# Reshaping a nanobody's interface with TusB

An exposed isoleucine juts from a helix of TusB, a sulfurtransferase complex subunit from Nitrincola. Together with its hydrophobic neighbours and a nearby strand edge, it forms the site covered by the nanobody studied here. All structures and outcomes below are computed, not measured, and real binding may differ.

Target sequence: MTTLHTLNQAPSNVNLMQSCVGSLQPDDTLLLIEDGVYWLLNTHRAKLPAALKIKALRLDAQARGLTPLVSEVDLIEMDEFINLSVLHNKIVSWF

Starting nanobody: QVQLQESGGGLVQAGGSLRLSCAASGRTFRIYFVGWFRQAPGTEREFVAAIMWLDGNTYYADSVKGRFTISIDKAKNTVYLQMNSLKPEDTAVYYCAALAYEGENEMKAYWGQGTQVTVSS

Predicted complex (target, then binder):
């Protein structure tokens, strides 16, 4: 069993991200939503483990103008979120 | 706990229609979404369609857009997949799955047992 973690707060809330990362297991996925997508900017992403599986909702990144600044392979649509949710079987929200 | 039971599968000719049902029971007020997935022999299970339990927003795989419609009857706790213009490529076991709240910040996936859809040419 693996867990999909969602996190919605910007890098100004470092403690929330630290708690989330501390709870991750090897095959877990971190999905950034809303303001959490700012963590994918290079300066913020560099503070996180390099091997961390990170995704972000494309709509949230687009709404914040981040699409040209982040890797396309990290962006997902809502249908992929739905698929990940059932693949992992368990979802934990960090807010 | 949420339990799901699919029904409505069967054999249909290409171009035909079929309606699948997913009856939910248990703590259904905790459901976040219900979706349909399918798996043909020798392939990975793939997303088909989903509906958000509360607001009714729907999502579809590109391969079924315009042909399939997902809907919900909350009074019966049942989600429907209307499949029109069926193709042999739609042949698969169709599973419903629900994502439901289990605690303050946790959700869990629940799966039905599947119903066979066979589309003959």
């Amino acid at each position: 069993m693996t867990t999909l973690h969602t996190l919605n707060q910007a890098p100004s809330n470092v403690n929330l991200m630290q708690s989330c990362v501390g709870s991750l297991q090897p095959d877990d996925t971190l999905l950034l939503i809303e303001d959490g997508v700012y963590w994918l900017l290079n300066t913020h992403r560099a503070k996180l483990p390099a091997a961390l599986k990170i995704k972000a909702l494309r709509l949230d990144a687009q709404a914040r103008g981040l699409t040209p600044l982040v890797s396309e392979v990290d962006l997902i649509e809502m249908d992929e979120f739905i698929n990940l949710s059932v693949l992992h079987n368990k979802i934990v929200s960090w807010f | 706990q949420v339990q799901l039971q699919e029904s409505g599968g069967g054999l249909v000719q290409a171009g035909g229609s079929l309606r699948l049902s997913c009856a939910a029971s248990g703590r259904t007020f905790r459901i976040y979404f219900v979706g349909w997935f399918r798996q043909a022999p020798g392939t990975e299970r793939e997303f088909v369609a989903a509906i958000m339990w509360l607001d009714g927003n729907t999502y579809y795989a590109d391969s079924v857009k315009g042909r399939f419609t997902i809907s919900i009857d909350k009074a019966k706790n049942t989600v429907y997949l209307q499949m029109n213009s069926l193709k042999p490529e739609d042949t698969a076991v169709y599973y419903c799955a629900a994502l439901a709240y289990e605690g303050e910040n946790e959700m869990k996936a629940y799966w039905g047992q599947g119903t066979q859809v066979t589309v003959s040419s």

Numbering runs sequentially along each chain, without an antibody scheme. The isoleucine is target I82, ringed by binder F33, F47, A50, M52 and Y59. One helical turn along, target V86 meets binder F33, F37, A109 and W111. The binder's CDR3 loop follows the strand edge, making backbone hydrogen bonds to target N89, I91 and S93.

Each mutant is built on the working design, the best one so far. Replacements are always in the binder, and target residues are labelled as such.

## 1. F33->M, E106->Y and K108->N

With F33->M, E106->Y and K108->N, predicted binding drops sharply. Originally, F33 lies against target I82, S85 and V86, E106 forms a salt bridge with target K90, and K108 grazes target N89. The mutant cannot be placed reliably on the target. Losing the ring or the charge pair could matter, but the replacements cannot be separated. The starting design stays.

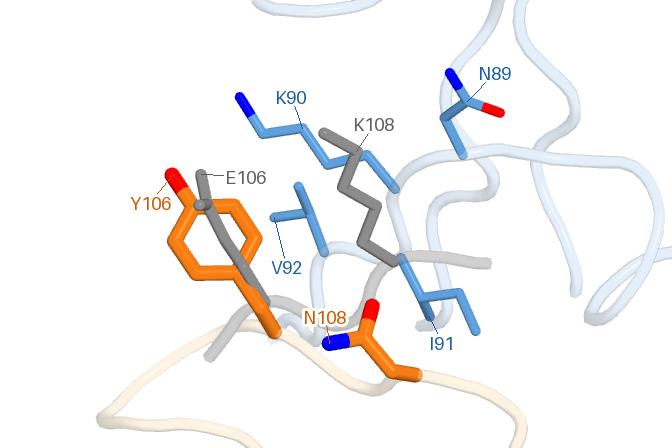
E106->Y and K108->N near target N89, K90, I91 and V92, with old side chains gray, new ones orange and target residues blue. Dashes in these pictures mark polar contacts in a single prediction; the discussion ignores those that don't recur across predictions.

## 2. A109->E

The binder is altered by A109->E, and its modelled grip loosens greatly. A109 rests against target V86 and shares a backbone hydrogen bond with target N89. With glutamate, no dependable arrangement emerges. A longer, charged side chain is probably hard to bury beside a valine, so alanine remains.

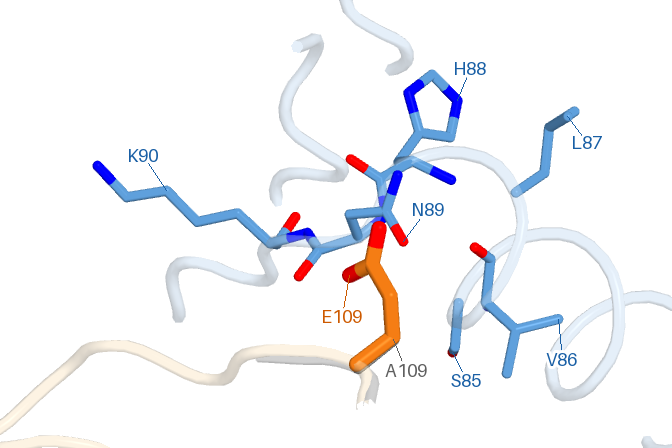
A109->E, laid onto the earlier design's pose, beside target S85 through K90.

## 3. M52->F and A109->P

Set against the working design, the mutant with M52->F and A109->P is predicted to be a far stronger binder. F52 covers target M78 and I82, as methionine did. P109 touches target V86 and N89 but, having no amide hydrogen, gives up the backbone bond. Nearby, K108 gains contact with target K90 while E106 loses its salt bridge.

The aromatic ring may cover the helix more fully, and proline may stiffen CDR3 in a suitable shape. Neither can be credited alone, and both enter the working design.

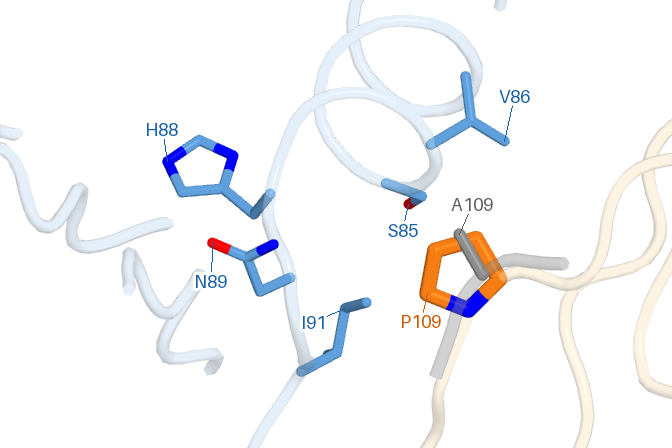
A109->P among target S85, V86, H88, N89 and I91.

## 4. Y32->F, N57->A and N105->S

Benchmarked against the working design, the mutant with Y32->F, N57->A and N105->S ranks about equally for predicted binding. Position 32 still meets target F81, and position 57 has no lasting contact either way. S105 preserves the contact with target F95 and the bond to target S93, which uses only backbone atoms. F52 slips off target I82 without evident net cost. None of the replacements is kept.

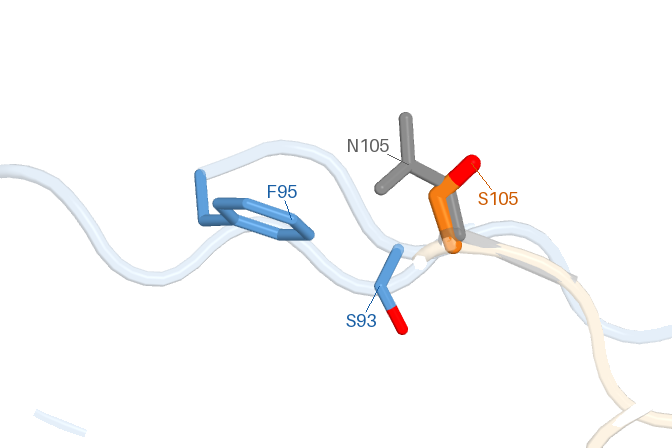
N105->S next to target S93 and F95.

## 5. Y59->G and L99->V

With Y59->G and L99->V, computed binding holds steady. Glycine removes the ring that lay over target M78 and I82. Valine keeps leucine's contact with target S85 but falls short of target I91, while N105 settles against target S93. Both replacements may be harmless, or their effects may cancel. The working design is unchanged.

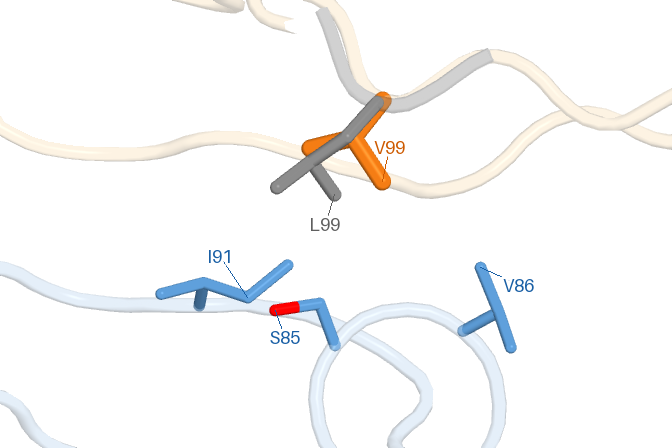
L99->V near target S85, V86 and I91.

## 6. A97->L and N105->S

The replacements A97->L and N105->S greatly loosen the binder's expected grip. Alanine only brushes target V86, whereas leucine presses against it. S105 holds its backbone bond but leaves target F95. Meanwhile, F33 loses target V86, and both F52 and Y59 lose target I82. Extra bulk at 97 may wedge the helix away from its other partners, although this pair alone cannot establish that. Both are discarded.

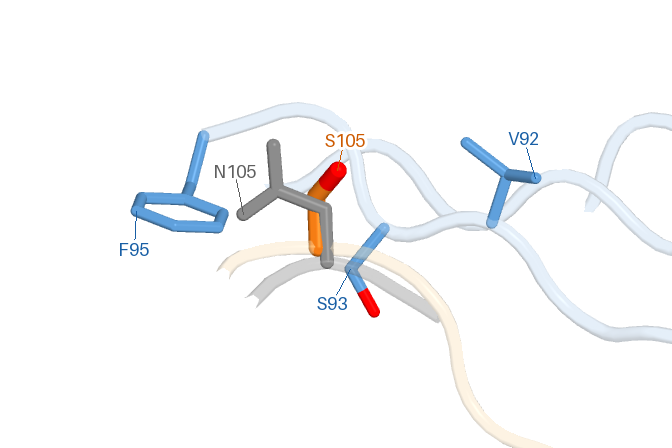
N105->S alongside target V92, S93 and F95.

## 7. L99->V

Compared with the working design, the L99->V mutant is a stronger binder in the prediction. Valine again keeps target S85 and gives up target I91, so the contacts do not explain the gain. Its compact, branched shape may suit the local backbone. The result also suggests that Y59->G cancelled a benefit in mutant 5. V99 is carried forward.

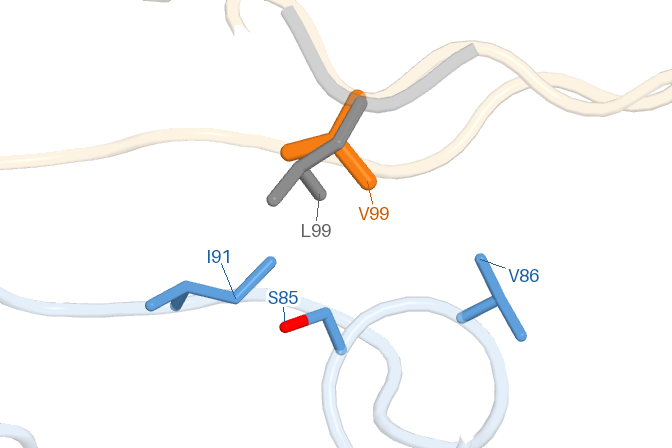
L99->V facing target S85, V86 and I91.

## 8. Y32->F and N105->S

The mutant with Y32->F and N105->S ranks roughly level with the working design for modelled binding. F32 meets target F81 as tyrosine does, suggesting that the hydroxyl adds little to this aromatic pairing. S105 reproduces asparagine's contacts with target S93 and F95. Neither replacement is adopted.

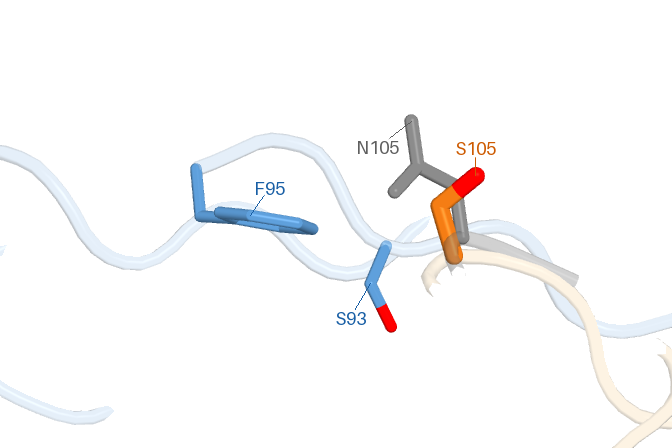
N105->S with target S93 and F95.

## 9. N105->S

When N105->S is tried alone, predicted binding stays about the same. The backbone bond to target S93 and the contact with target F95 persist, and binder E104 now also reaches that ring. Serine's neutrality here points toward A97->L as the likely problem in mutant 6. The working design keeps N105.

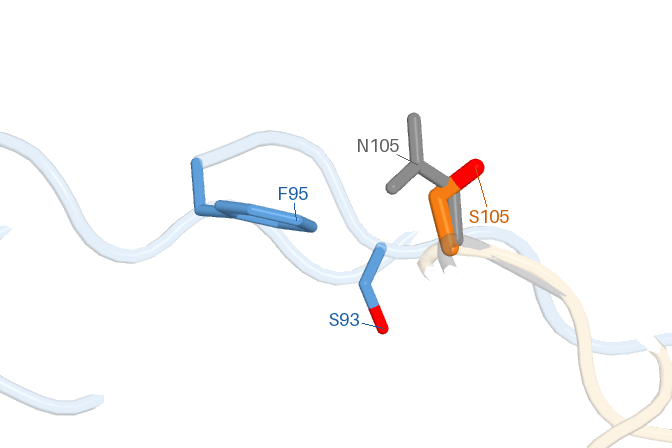
The single replacement N105->S beside target S93 and F95.

## 10. F33->R

Altering the binder by F33->R loosens its computed grip. Phenylalanine spans target I82, S85 and V86. Arginine still touches target I82 and hydrogen-bonds to target S85, but no longer reaches the valine. Y32 and F52 also lose target F81, and F37 loses target I82. The new polar bond apparently cannot make up for a flat, nonpolar ring on this helix. F33 stays.

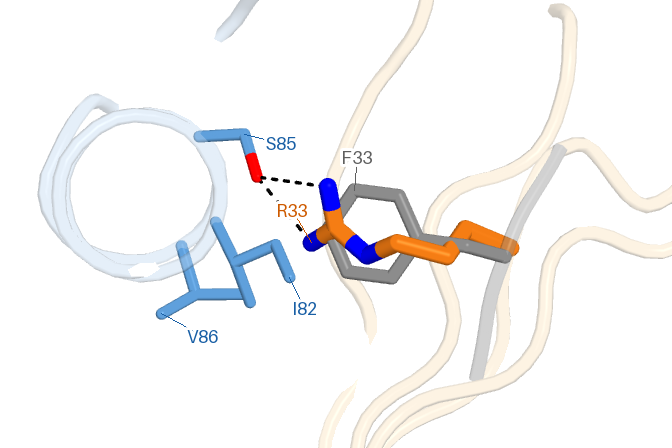
F33->R opposite target I82, S85 and V86.

## 11. Y32->I and F33->L

Set against the working design, the mutant with Y32->I and F33->L is expected to be a weaker binder. I32 loses target F81, and L33 retains only target I82. F37 and F52 shed helix contacts too. Both new side chains are hydrophobic, so reach and shape seem to matter as well, though the cost cannot be assigned to either. Both rings are retained.

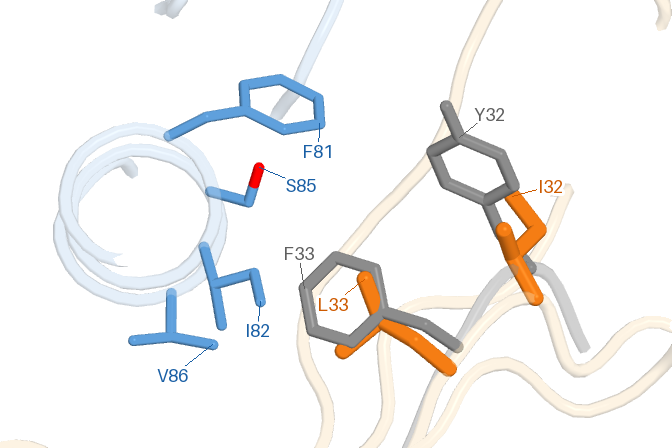
Y32->I and F33->L near target F81, I82, S85 and V86.

## 12. F33->Q, Y59->F and P109->W

Benchmarked against the working design, the mutant with F33->Q, Y59->F and P109->W ranks far lower for predicted binding. The original residues all touch the target helix, but the mutant yields no trustworthy complex to inspect. Tryptophan may be too large for proline's place beside target V86, and glutamine puts a polar group on a largely nonpolar surface. The cause is unresolved, and nothing is kept.

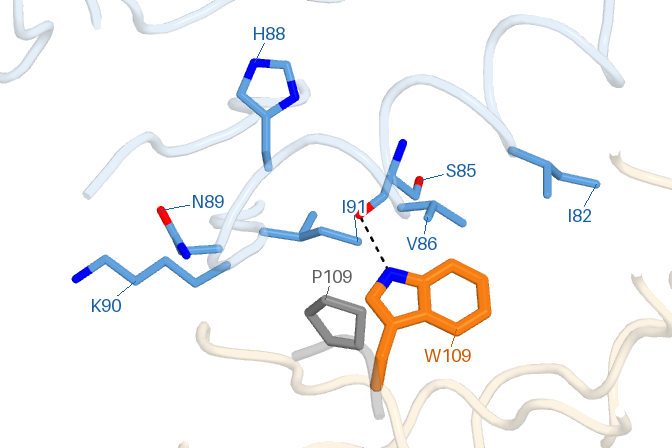
P109->W amid target residues including I82, V86, N89 and I91.

## 13. Y32->F and F33->Y

With Y32->F and F33->Y, modelled binding drops. Y33 hydrogen-bonds to target S85 and the backbone of target I82, yet loses target V86. F32 and F52 part from target F81, and V99 from target S85. Since Y32->F appeared in neutral mutants, the added hydroxyl at 33 is the likelier cause, perhaps shifting the helix as it finds bonding partners. The working design stands.

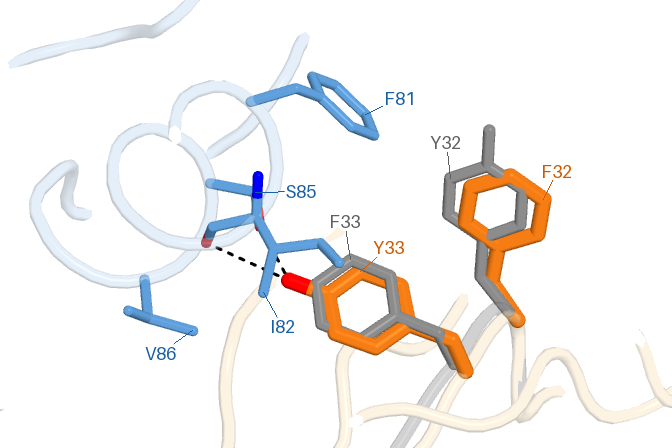
Y32->F and F33->Y beside target F81, I82, S85 and V86.

## 14. G103->S, N105->S and M107->R

The binder is altered by G103->S, N105->S and M107->R, and its predicted grip tightens. R107 keeps methionine's backbone bond and packing with target I91, and adds a hydrogen bond to target S93. Arginine plausibly suits this spot because its hydrocarbon stem can lie on isoleucine while its polar tip reaches serine.

Contacts at 105 are unchanged. Position 103 stays clear of the target, but replacing glycine could steady the loop, so arginine cannot take sole credit. All three join the working design.

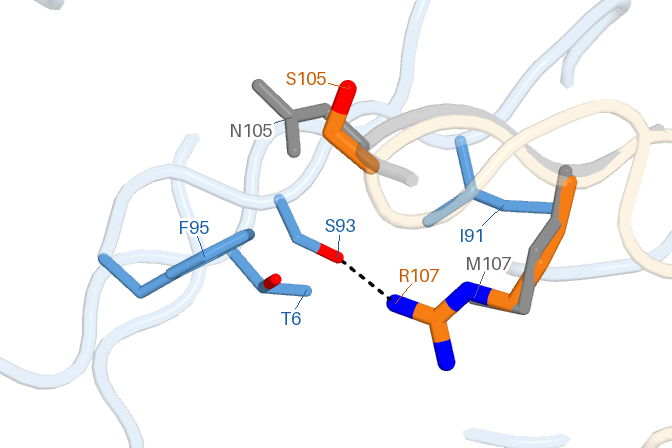
M107->R and N105->S near target T6, I91, S93 and F95.

## 15. F52->K, S105->M and P109->F

Relative to the working design, the mutant with F52->K, S105->M and P109->F is computed to be a far weaker binder. Beforehand, F52 covers target M78, F81 and I82, S105 pairs with target S93, and P109 sits against target V86. Afterward, the binder's placement is too uncertain to read. Charge on the hydrophobic patch and crowding at 109 are both plausible causes. All three are dropped.

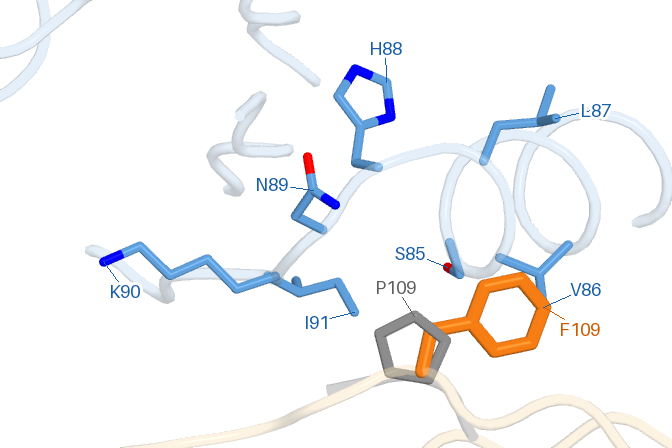
P109->F, laid onto the earlier design's pose, beside target S85 through I91.

## 16. A50->G

Against the working design, the A50->G mutant ranks far lower for expected binding. Alanine's methyl group touches target I82, and glycine has nothing to put there. F33 also loses target S85 and V86, and F47 loses target D79. Removing the methyl may leave a cavity or make the supporting strand more flexible, unsettling the surrounding rings. A50 stays.

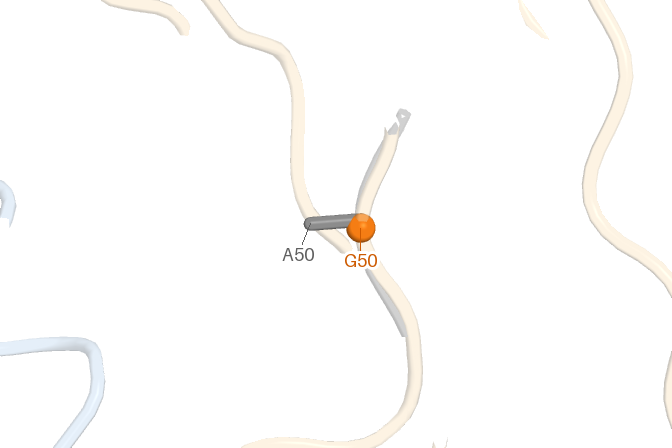
A50->G, with the old binder laid onto the new pose and no target residue close enough to draw.

## 17. Y32->R and S105->K

With Y32->R and S105->K, predicted binding falls. Arginine only skims target F81, where tyrosine lay against it. F52 also loses that residue, and F33 loses target V86. K105 preserves the contacts with target S93 and F95. The losses cluster on the helix, hinting at the missing ring at 32, though lysine may contribute. Neither is kept.

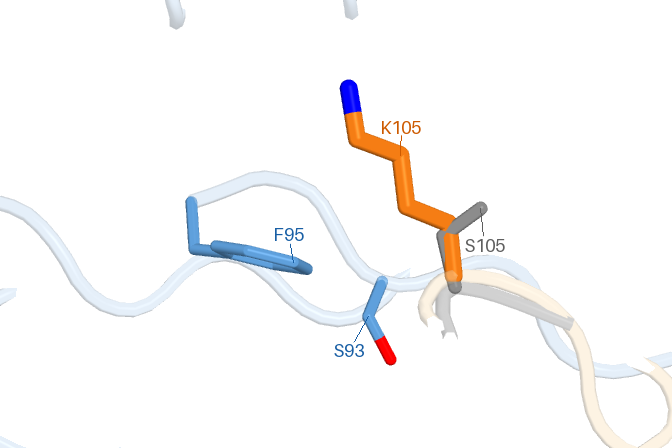
S105->K next to target S93 and F95.

## The resulting design

The best design overall is mutant 14, which carries M52->F, L99->V, G103->S, N105->S, M107->R and A109->P. It is predicted to bind far better than the starting nanobody, and its interface is modelled with confidence.

Final sequence: QVQLQESGGGLVQAGGSLRLSCAASGRTFRIYFVGWFRQAPGTEREFVAAIFWLDGNTYYADSVKGRFTISIDKAKNTVYLQMNSLKPEDTAVYYCAAVAYESESERKPYWGQGTQVTVSS

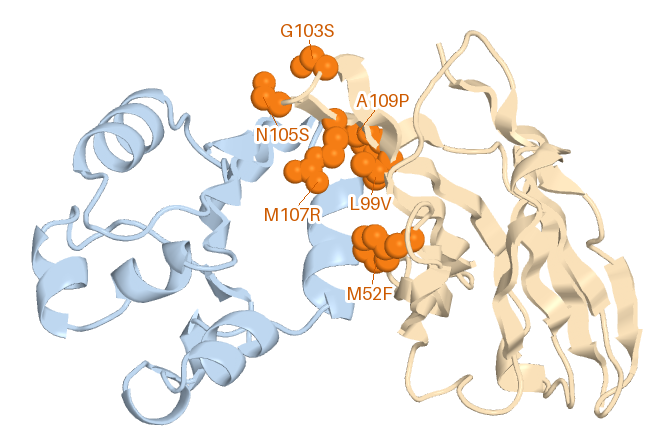
The whole final complex, with the target pale blue, the binder pale orange and side chains that differ from the start as orange spheres.

## What TusB wants from a binder

The predictions favor a closely fitted, nonpolar cover over target M78, F81, I82 and V86. On the binder, that means phenylalanine at 33, aromatic rings at 32 and probably 59, alanine at 50 and valine at 99, supported by the unvaried F37, F47 and W111. F52 and P109 are favored as a pair.

Along target I91 and S93, they favor backbone pairing with CDR3. Binder position 105 accepts asparagine or serine. Arginine at 107, favored in company with S103 and S105, offers both packing and a hydrogen bond, while E106 pairs with target K90 in the final model.

The predictions argue against polar or charged groups at 33, glycine at 50 and, probably, bulk at 97 or bulk and charge at 109. Above all, they favor preserving the packing around the helix, since mutants that gain a hydrogen bond there while disturbing that packing fare worse.